Nanobody changes against a DUF3168 domain-containing protein

The target is a DUF3168 domain-containing protein from Streptosporangiaceae: MSHIADADPIPAAIAHLSADPELTAKLGGPGRVGAAHRPPYPRLRVRPAVGGTEDLRTHRVGVPLRLEALDSLERPVGEERLKRIIHLALAVLAALPEIPLEPGEPIITEVTSSGGGPVPEADGRLRWIGNALIAAHPG

The starting nanobody, numbered sequentially along its chain: QLQLVESGGGLVQAGGSMRLSCAASGSGIVVWMGWHRQAPGKQRELVAAIHDGGTIYDDSVKGRFTISRDNTKNTVYLQMNSLKVEDTAVYYCARYDLVFGEIEIYWGQGTQVTVSS

Structure prediction before any mutation:
């Protein structure tokens, strides 16, 4: 019956991050959340990080996510706004265990997070880092 | 296939009002719908966007423009009041779909709005 592939929380995380009105407003509009590192900026880049866990007997997963609030080189919004974007994003993820299950979404049982400060890229682009670990299993 | 059909554009005097409509067809997981505009020589910019949890407006249109949608969530409207000459632009409807971990943006063909003094 359950398949561990149905435990993957990343699509649900992206959907809820993308739909949050306050986060979307701070990003400057819709369409600024995903795995891509490309305009428009600022954007929130969300990718799995190393160190996840899978329990094939219980179909439980622990998925680490790396979040990057990426600034524009041409018209930067600045460190304070990028930090706020990360804080809003982590708040959205932290609320996922409390949200009613949608058809096809996994059950998210826990989210833990930690922040990381600014880490500029080699070309001078400012970014702010956040990390989250999402525990989930099939719905 | 997804299609976005805008209607309602045209010529209006400054201070006037106009309502744009955008009907979307095609299935998908819709996250946002909204309007962008592109004035001559400028980049396309967000005007307003809507979803179940709220709305977003560019500062230049707050208090003058209102985005709404019908009960089926397939049609979005932009009510534009107190129009100014600087609102002259091609207005594009946009639909933002979630497609397997990415946001895909679908654009309408655009409708011209011209505000005369």
């Amino acid at each position: 019956m359950s398949h561990i592939a149905d435990a993957d929380p990343i699509p649900a995380a992206i959907a809820h991050l993308s739909a949050d009105p306050e986060l979307t407003a701070k990003l400057g509009g819709p369409g600024r959340v995903g795995a891509a590192h490309r305009p428009p900026y600022p954007r929130l880049r969300v990718r799995p990080a190393v160190g996840g866990t899978e329990d094939l007997r219980t179909h439980r997963v622990g998925v680490p996510l790396r979040l990057e609030a990426l600034d524009s080189l041409e018209r930067p919004v600045g460190e304070e706004r990028l930090k706020r974007i990360i804080h809003l994003a982590l708040a959205v993820l932290a609320a996922l265990p409390e949200i009613p299950l949608e058809p096809g979404e996994p059950i998210i049982t826990e989210v833990t997070s930690s922040g990381g400060g600014p880490v500029p890229e080699a070309d001078g682009r400012l970014r702010w880092i956040g990390n989250a670990l999402i525990a989930a299993h099939p719905g | 296939q997804l299609q976005l059909v805008e209607s309602g554009g045209g010529l209006v005097q400054a201070g006037g009002s106009m309502r744009l409509s955008c009907a979307a067809s095609g299935s998908g997981i819709v996250v946002w719908m909204g309007w962008h505009r592109q004035a001559p020589g400028k980049q396309r910019e967000l005007v307003a966007a809507i979803h179940d949890g709220g709305t977003i407006y560019d500062d230049s249109v707050k208090g003058r423009f209102t985005i709404s949608r019908d009960n089926t969530k397939n049609t979005v409207y932009l009510q534009m009041n107190s129009l100014k000459v600087e609102d002259t632009a091609v207005y594009y409807c946009a639909r933002y779909d979630l497609v397997f971990g990415e946001i895909e943006i679908y654009w309408g063909q655009g409708t011209q709005v011209t505000v005369s003094s």

All structures and binding outcomes here are computational predictions, and none comes from an assay.

1. Q: Does the binder bind the target better with Y96T? A: No, predicted binding is about the same. In the binder's CDR3 loop, Y96 lies against target P30 and G31. The smaller threonine keeps only P30, while binder framework residue L46 moves from target P30 to G28 and G29. The starting design remains the baseline.

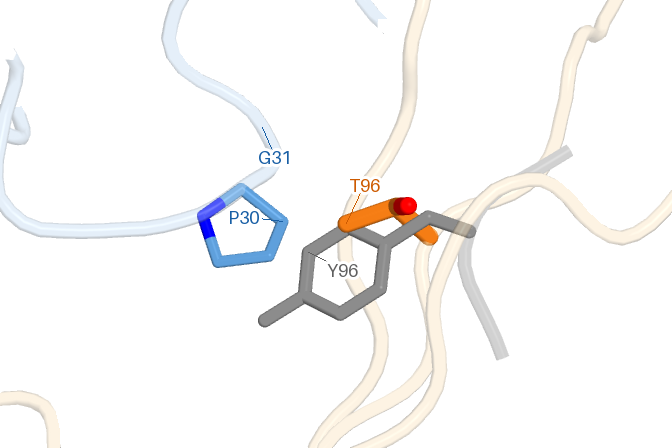
Y96T beside target P30 and G31, with the old side chain gray, the new one orange and target residues blue. Throughout, dashed lines are the polar contacts of just the one model drawn; the text goes by what most predictions agree on, which may be fewer bonds.

2. Q: What's the verdict on Y96V? A: Unfavourable, with much weaker predicted binding. The ring that covers target P30 and G31 is gone, and the mutant cannot be placed reliably. Valine is close to threonine in shape, so size alone does not explain the difference.

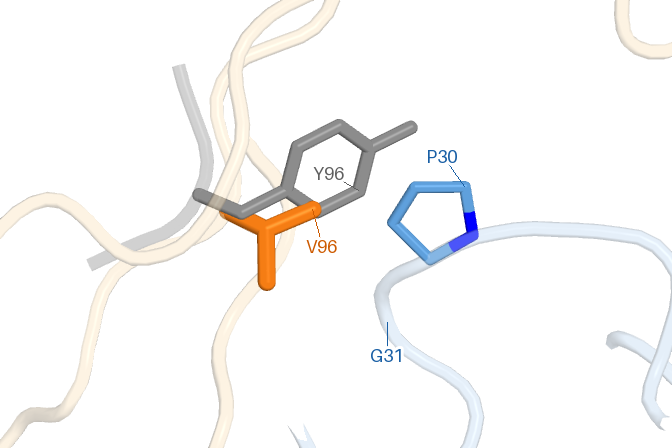
Y96V with target P30 and G31.

3. Q: Would the W32M/H51V mutant hurt the binder's grip on the target? A: Yes, it is predicted to weaken binding greatly. Binder W32 in CDR1 and H51 in CDR2 hydrogen-bond to the target backbone at S18 and A19 respectively, and both touch A19 and P21. Neither replacement has a ring nitrogen for such bonds, a plausible cost, though their effects cannot be separated.

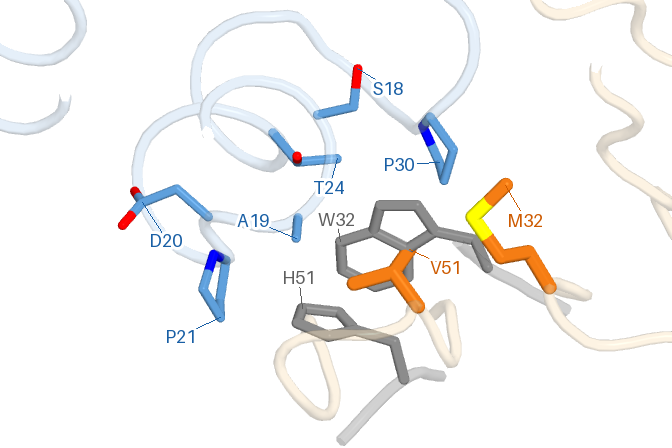
W32M/H51V with target S18, A19, P21, T24 and P30.

4. Q: Is this a worse binder after Y96S than the baseline is? A: Yes, it is predicted to bind far worse, and its position on the target is uncertain. Serine offers target P30 and G31 little surface. It shares threonine's hydroxyl, so that group alone seems insufficient.

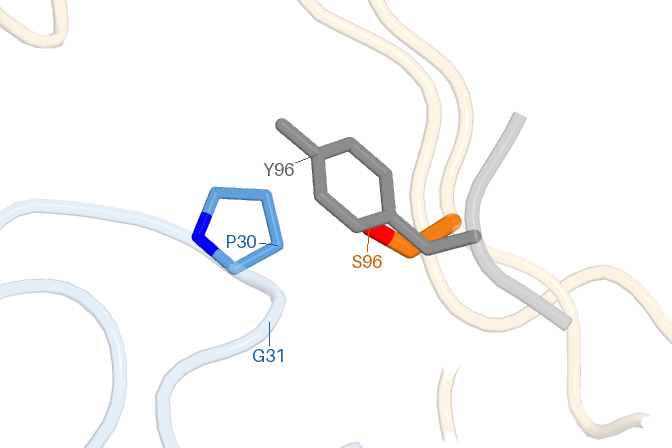
Y96S near target P30 and G31.

5. Q: Does the binder bind better with Y96K/E102Y? A: No, far worse in the prediction. A flexible, charged lysine replaces the ring on target P30 and G31, while binder E102, which only grazes target A35 and A36, loses its negative charge. Either CDR3 change could be responsible.

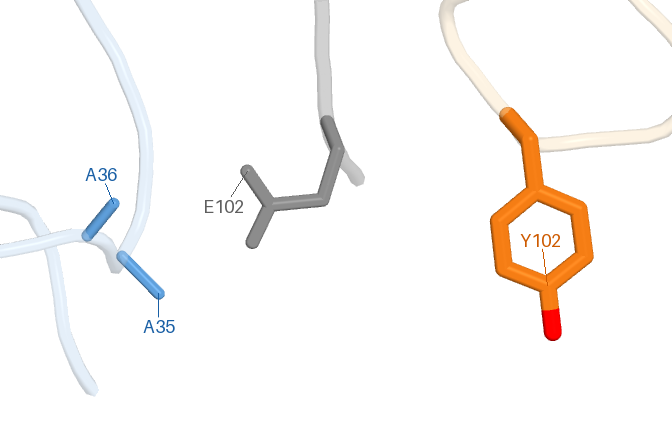
E102Y laid onto the baseline's pose, with target A35 and A36.

6. Q: What's the verdict on Y96P? A: Unfavourable: predicted binding falls sharply. Proline removes the aromatic contact with target P30 and G31 and constrains the binder's backbone. No dependable complex emerges to show which matters more.

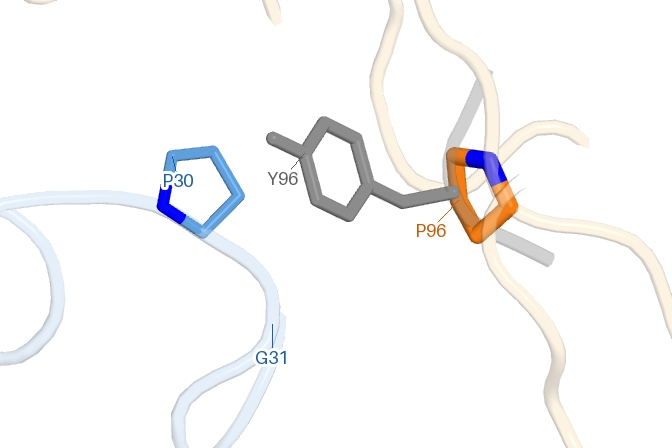
Y96P laid onto the baseline's pose, with target P30 and G31.

7. Q: Would W32I/L98V hurt the binder's grip? A: Yes, binding is expected to weaken greatly. Binder W32 spans target A19, P21, T24 and P30, and L98 in CDR3 touches target A15. Both replacements are hydrophobic but smaller, and isoleucine cannot keep the hydrogen bond to target S18. Lost reach at either position may contribute.

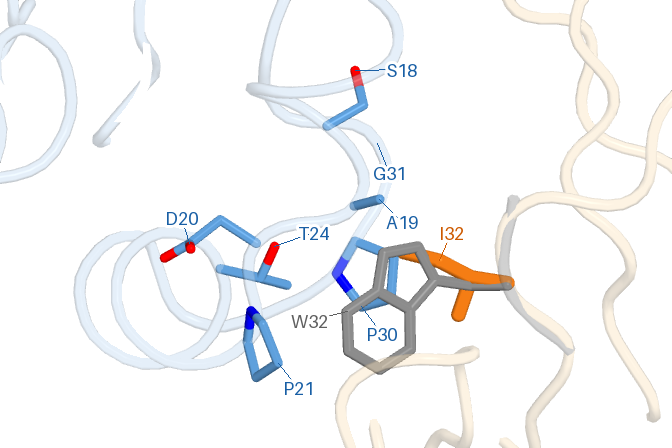
W32I laid onto the baseline's pose, with target S18, A19, P21, T24 and P30.

8. Q: Is the binder worse than the baseline after H51F/L98Q? A: Yes, its computed binding is far worse. Phenylalanine keeps a ring but cannot make histidine's hydrogen bond to target A19, and glutamine brings a polar group to the contact with target A15. Both are plausible costs, but neither is isolated.

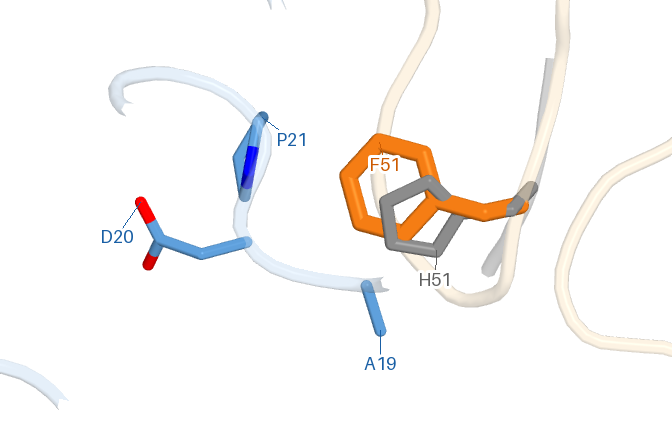
H51F with target A19, D20 and P21.

9. Q: Does the binder bind better with I103Y? A: No, it is predicted to bind worse. I103 in CDR3 rests against target S18 and G31. Tyrosine may be too bulky there, although the mutant yields no trustworthy structure to confirm this.

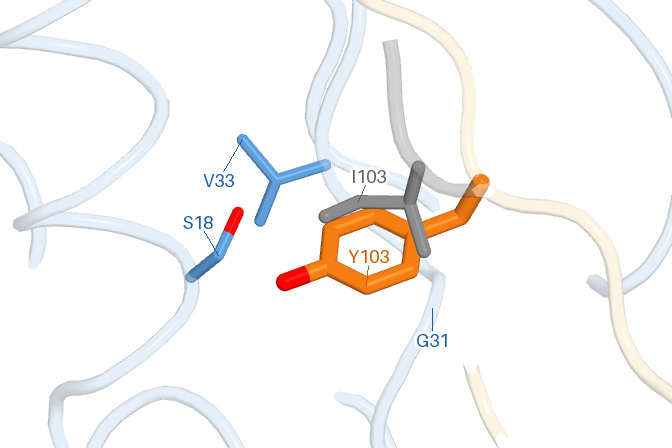
I103Y with target S18, G31 and V33.

10. Q: What's the verdict on W32L/G101F? A: Unfavourable, with weaker predicted binding. Leucine gives up tryptophan's broad face and its hydrogen bond to target S18. Phenylalanine adds a ring where G101 in CDR3 only brushes target I14. With the complex uncertain, the pair says little about either change alone.

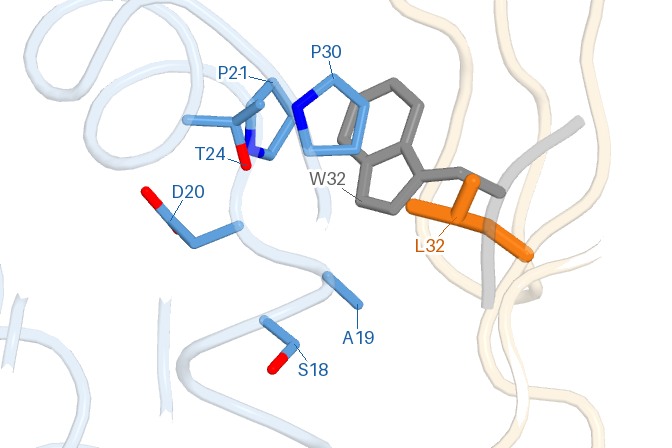
W32L with target S18, A19, P21, T24 and P30.

11. Q: Would Y96L hurt the binder's grip? A: Yes, it is predicted to weaken binding severely. Leucine is hydrophobic but lacks the flat face that tyrosine presents to target P30 and G31, and no reliable arrangement is found. Hydrophobicity alone appears insufficient here.

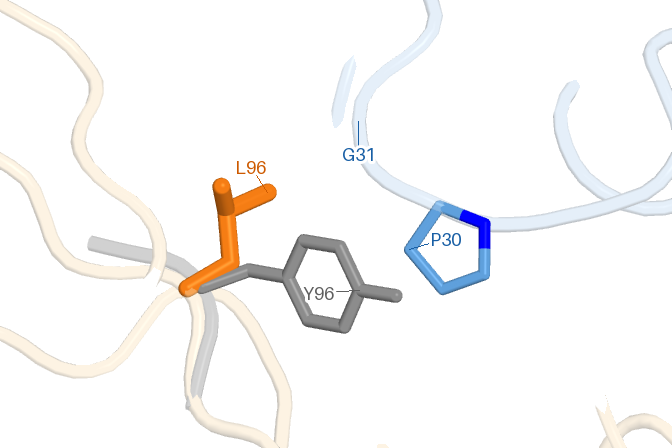
Y96L laid onto the baseline's pose, with target P30 and G31.

12. Q: Is the binder worse than the baseline after Y96F? A: No, it is predicted to bind about the same. Phenylalanine keeps the contacts with target P30 and G31, suggesting that tyrosine's hydroxyl is dispensable. The starting design stays the baseline.

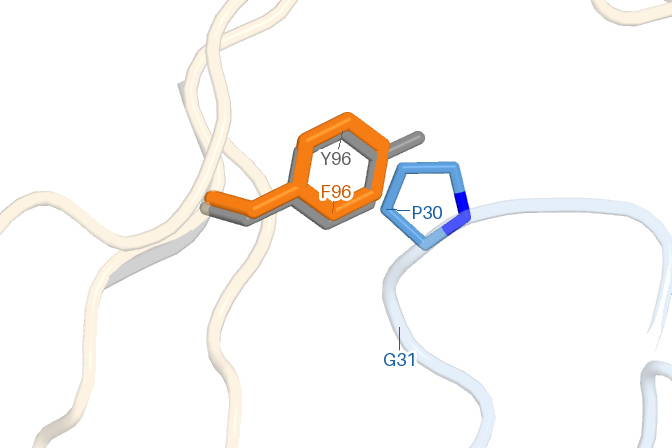
Y96F beside target P30 and G31.

13. Q: Does the binder bind better with G101Y? A: Yes, predicted binding is far better. Where glycine scarcely reaches target I14, tyrosine lies against D8, I10, P11, I14 and A35. It hydrogen-bonds to D8, and its backbone bonds to that of A35. The ring probably suits this largely nonpolar patch, with its hydroxyl meeting the acidic edge. Binder L98 gains target P11 and I14, and binder E102 gains G34, while binder W32 and H51 lose P21 and binder I56 loses A25. This mutant becomes the baseline.

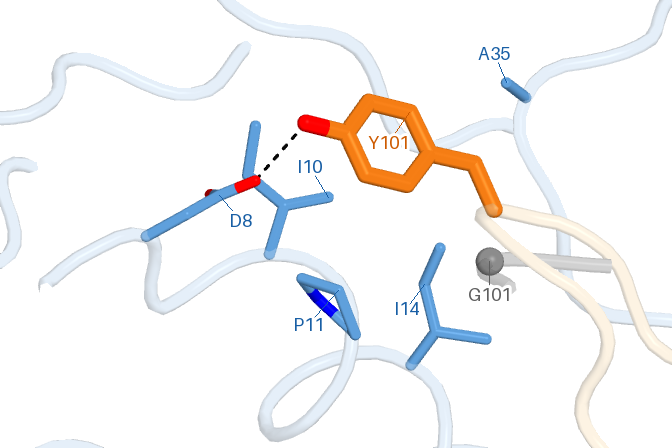
G101Y with target D8, I10, P11, I14 and A35.

14. Q: What's the verdict on I56Y? A: Favourable: predicted binding improves. I56 in CDR2 touches only target T24. Tyrosine trades that for A25, G28 and G29 and hydrogen-bonds to the G28 backbone. Its length and polar tip seem to suit this loop, where glycines leave the backbone accessible. I56Y joins G101Y in the baseline.

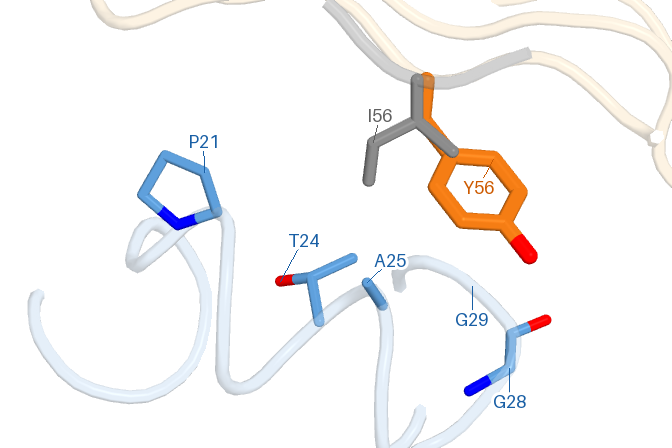
I56Y with target T24, A25, G28 and G29.

15. Q: Would Y56D/Y96F hurt the binder's grip? A: Yes, modelled binding weakens greatly, and the binder shifts. D56 touches target P21 instead of A25, G28 and G29, and F96 trades target G31 for S18. Binder W32 loses its hydrogen bond to S18, and binder D52 approaches the like-charged E102 of the target. Y96F alone is neutral on the starting design, which points to Y56D, though the two may interact.

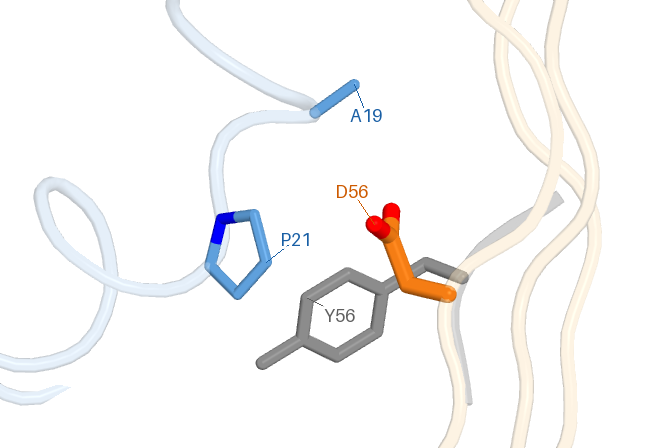
Y56D with target A19 and P21, the old binder laid onto the new pose.

16. Q: Is the binder worse than the baseline after Y101L? A: Yes, it is predicted to bind worse. Leucine keeps target I10, P11 and I14 and the backbone bond to A35, but loses both the packing and the hydrogen bond with D8. This suggests that reaching D8 adds something beyond covering the nonpolar patch.

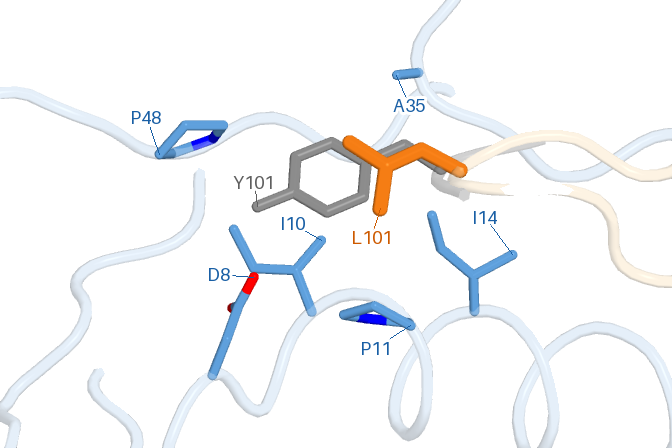
Y101L with target D8, I10, P11, I14 and A35.

17. Q: Does the binder bind better with V31I/F100G? A: Yes, predicted binding improves. In CDR1, the longer isoleucine keeps valine's contacts with target S18 and A19 and adds A15. Binder position 100 only skims target P11 before and after, so glycine removes a little-used ring and may relax CDR3. Neither change can be credited alone, and both are carried forward.

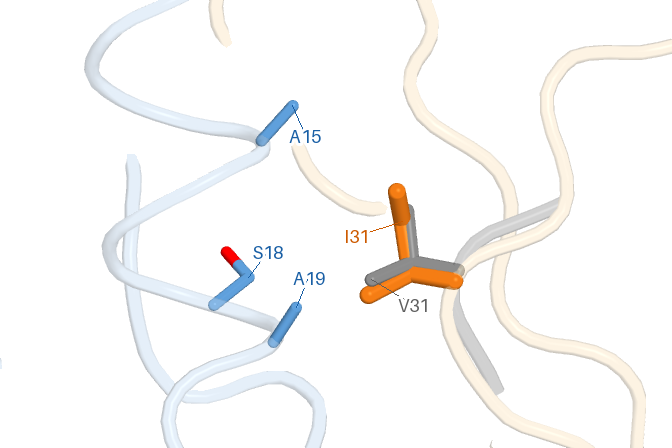
V31I with target A15, S18 and A19.

The best design overall, V31I/I56Y/F100G/G101Y, is predicted to bind far better than the start, with a confidently modelled interface: QLQLVESGGGLVQAGGSMRLSCAASGSGIVIWMGWHRQAPGKQRELVAAIHDGGTYYDDSVKGRFTISRDNTKNTVYLQMNSLKVEDTAVYYCARYDLVGYEIEIYWGQGTQVTVSS

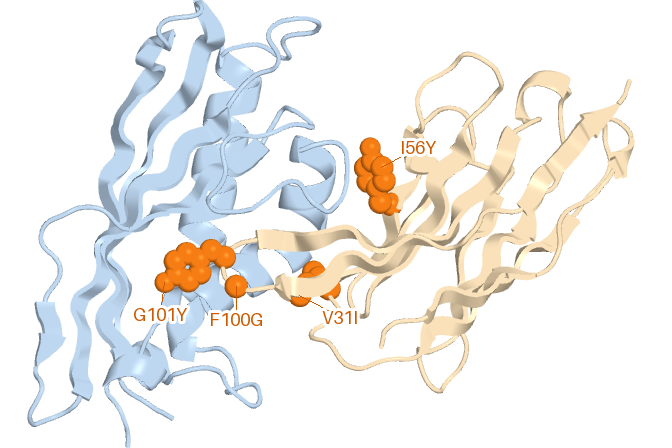
The final complex, with the target pale blue, the binder pale orange and side chains that differ from the start as orange spheres.

The predictions favor a binder that covers the target's helical surface and neighbouring loops while hydrogen-bonding at their edges. The clearest preferences are tyrosine at binder position 101, covering target I10, P11 and I14 and reaching D8, and tyrosine at 56, reaching the target's G28 backbone. Binder I31 and G100 are favored as a pair.

The favored interface also keeps binder W32 and H51 for their bonds to the target backbone, L98 and I103 for nonpolar packing, and Y96 against target P30 and G31. In the final model, binder E102 forms salt bridges with target R38 and R43, and binder E104 with R38, so acidic side chains appear to suit both positions, though neither is tested alone.

At binder position 96, the predictions tolerate phenylalanine and threonine but strongly disfavor valine, serine, proline and leucine, a pattern the contacts do not explain. They also advise against tyrosine at 103, leucine in place of Y101 and probably aspartate at 56. Every mutant replacing W32 or H51 has weaker predicted binding, so keeping both is the safer choice, although each is changed only alongside another residue.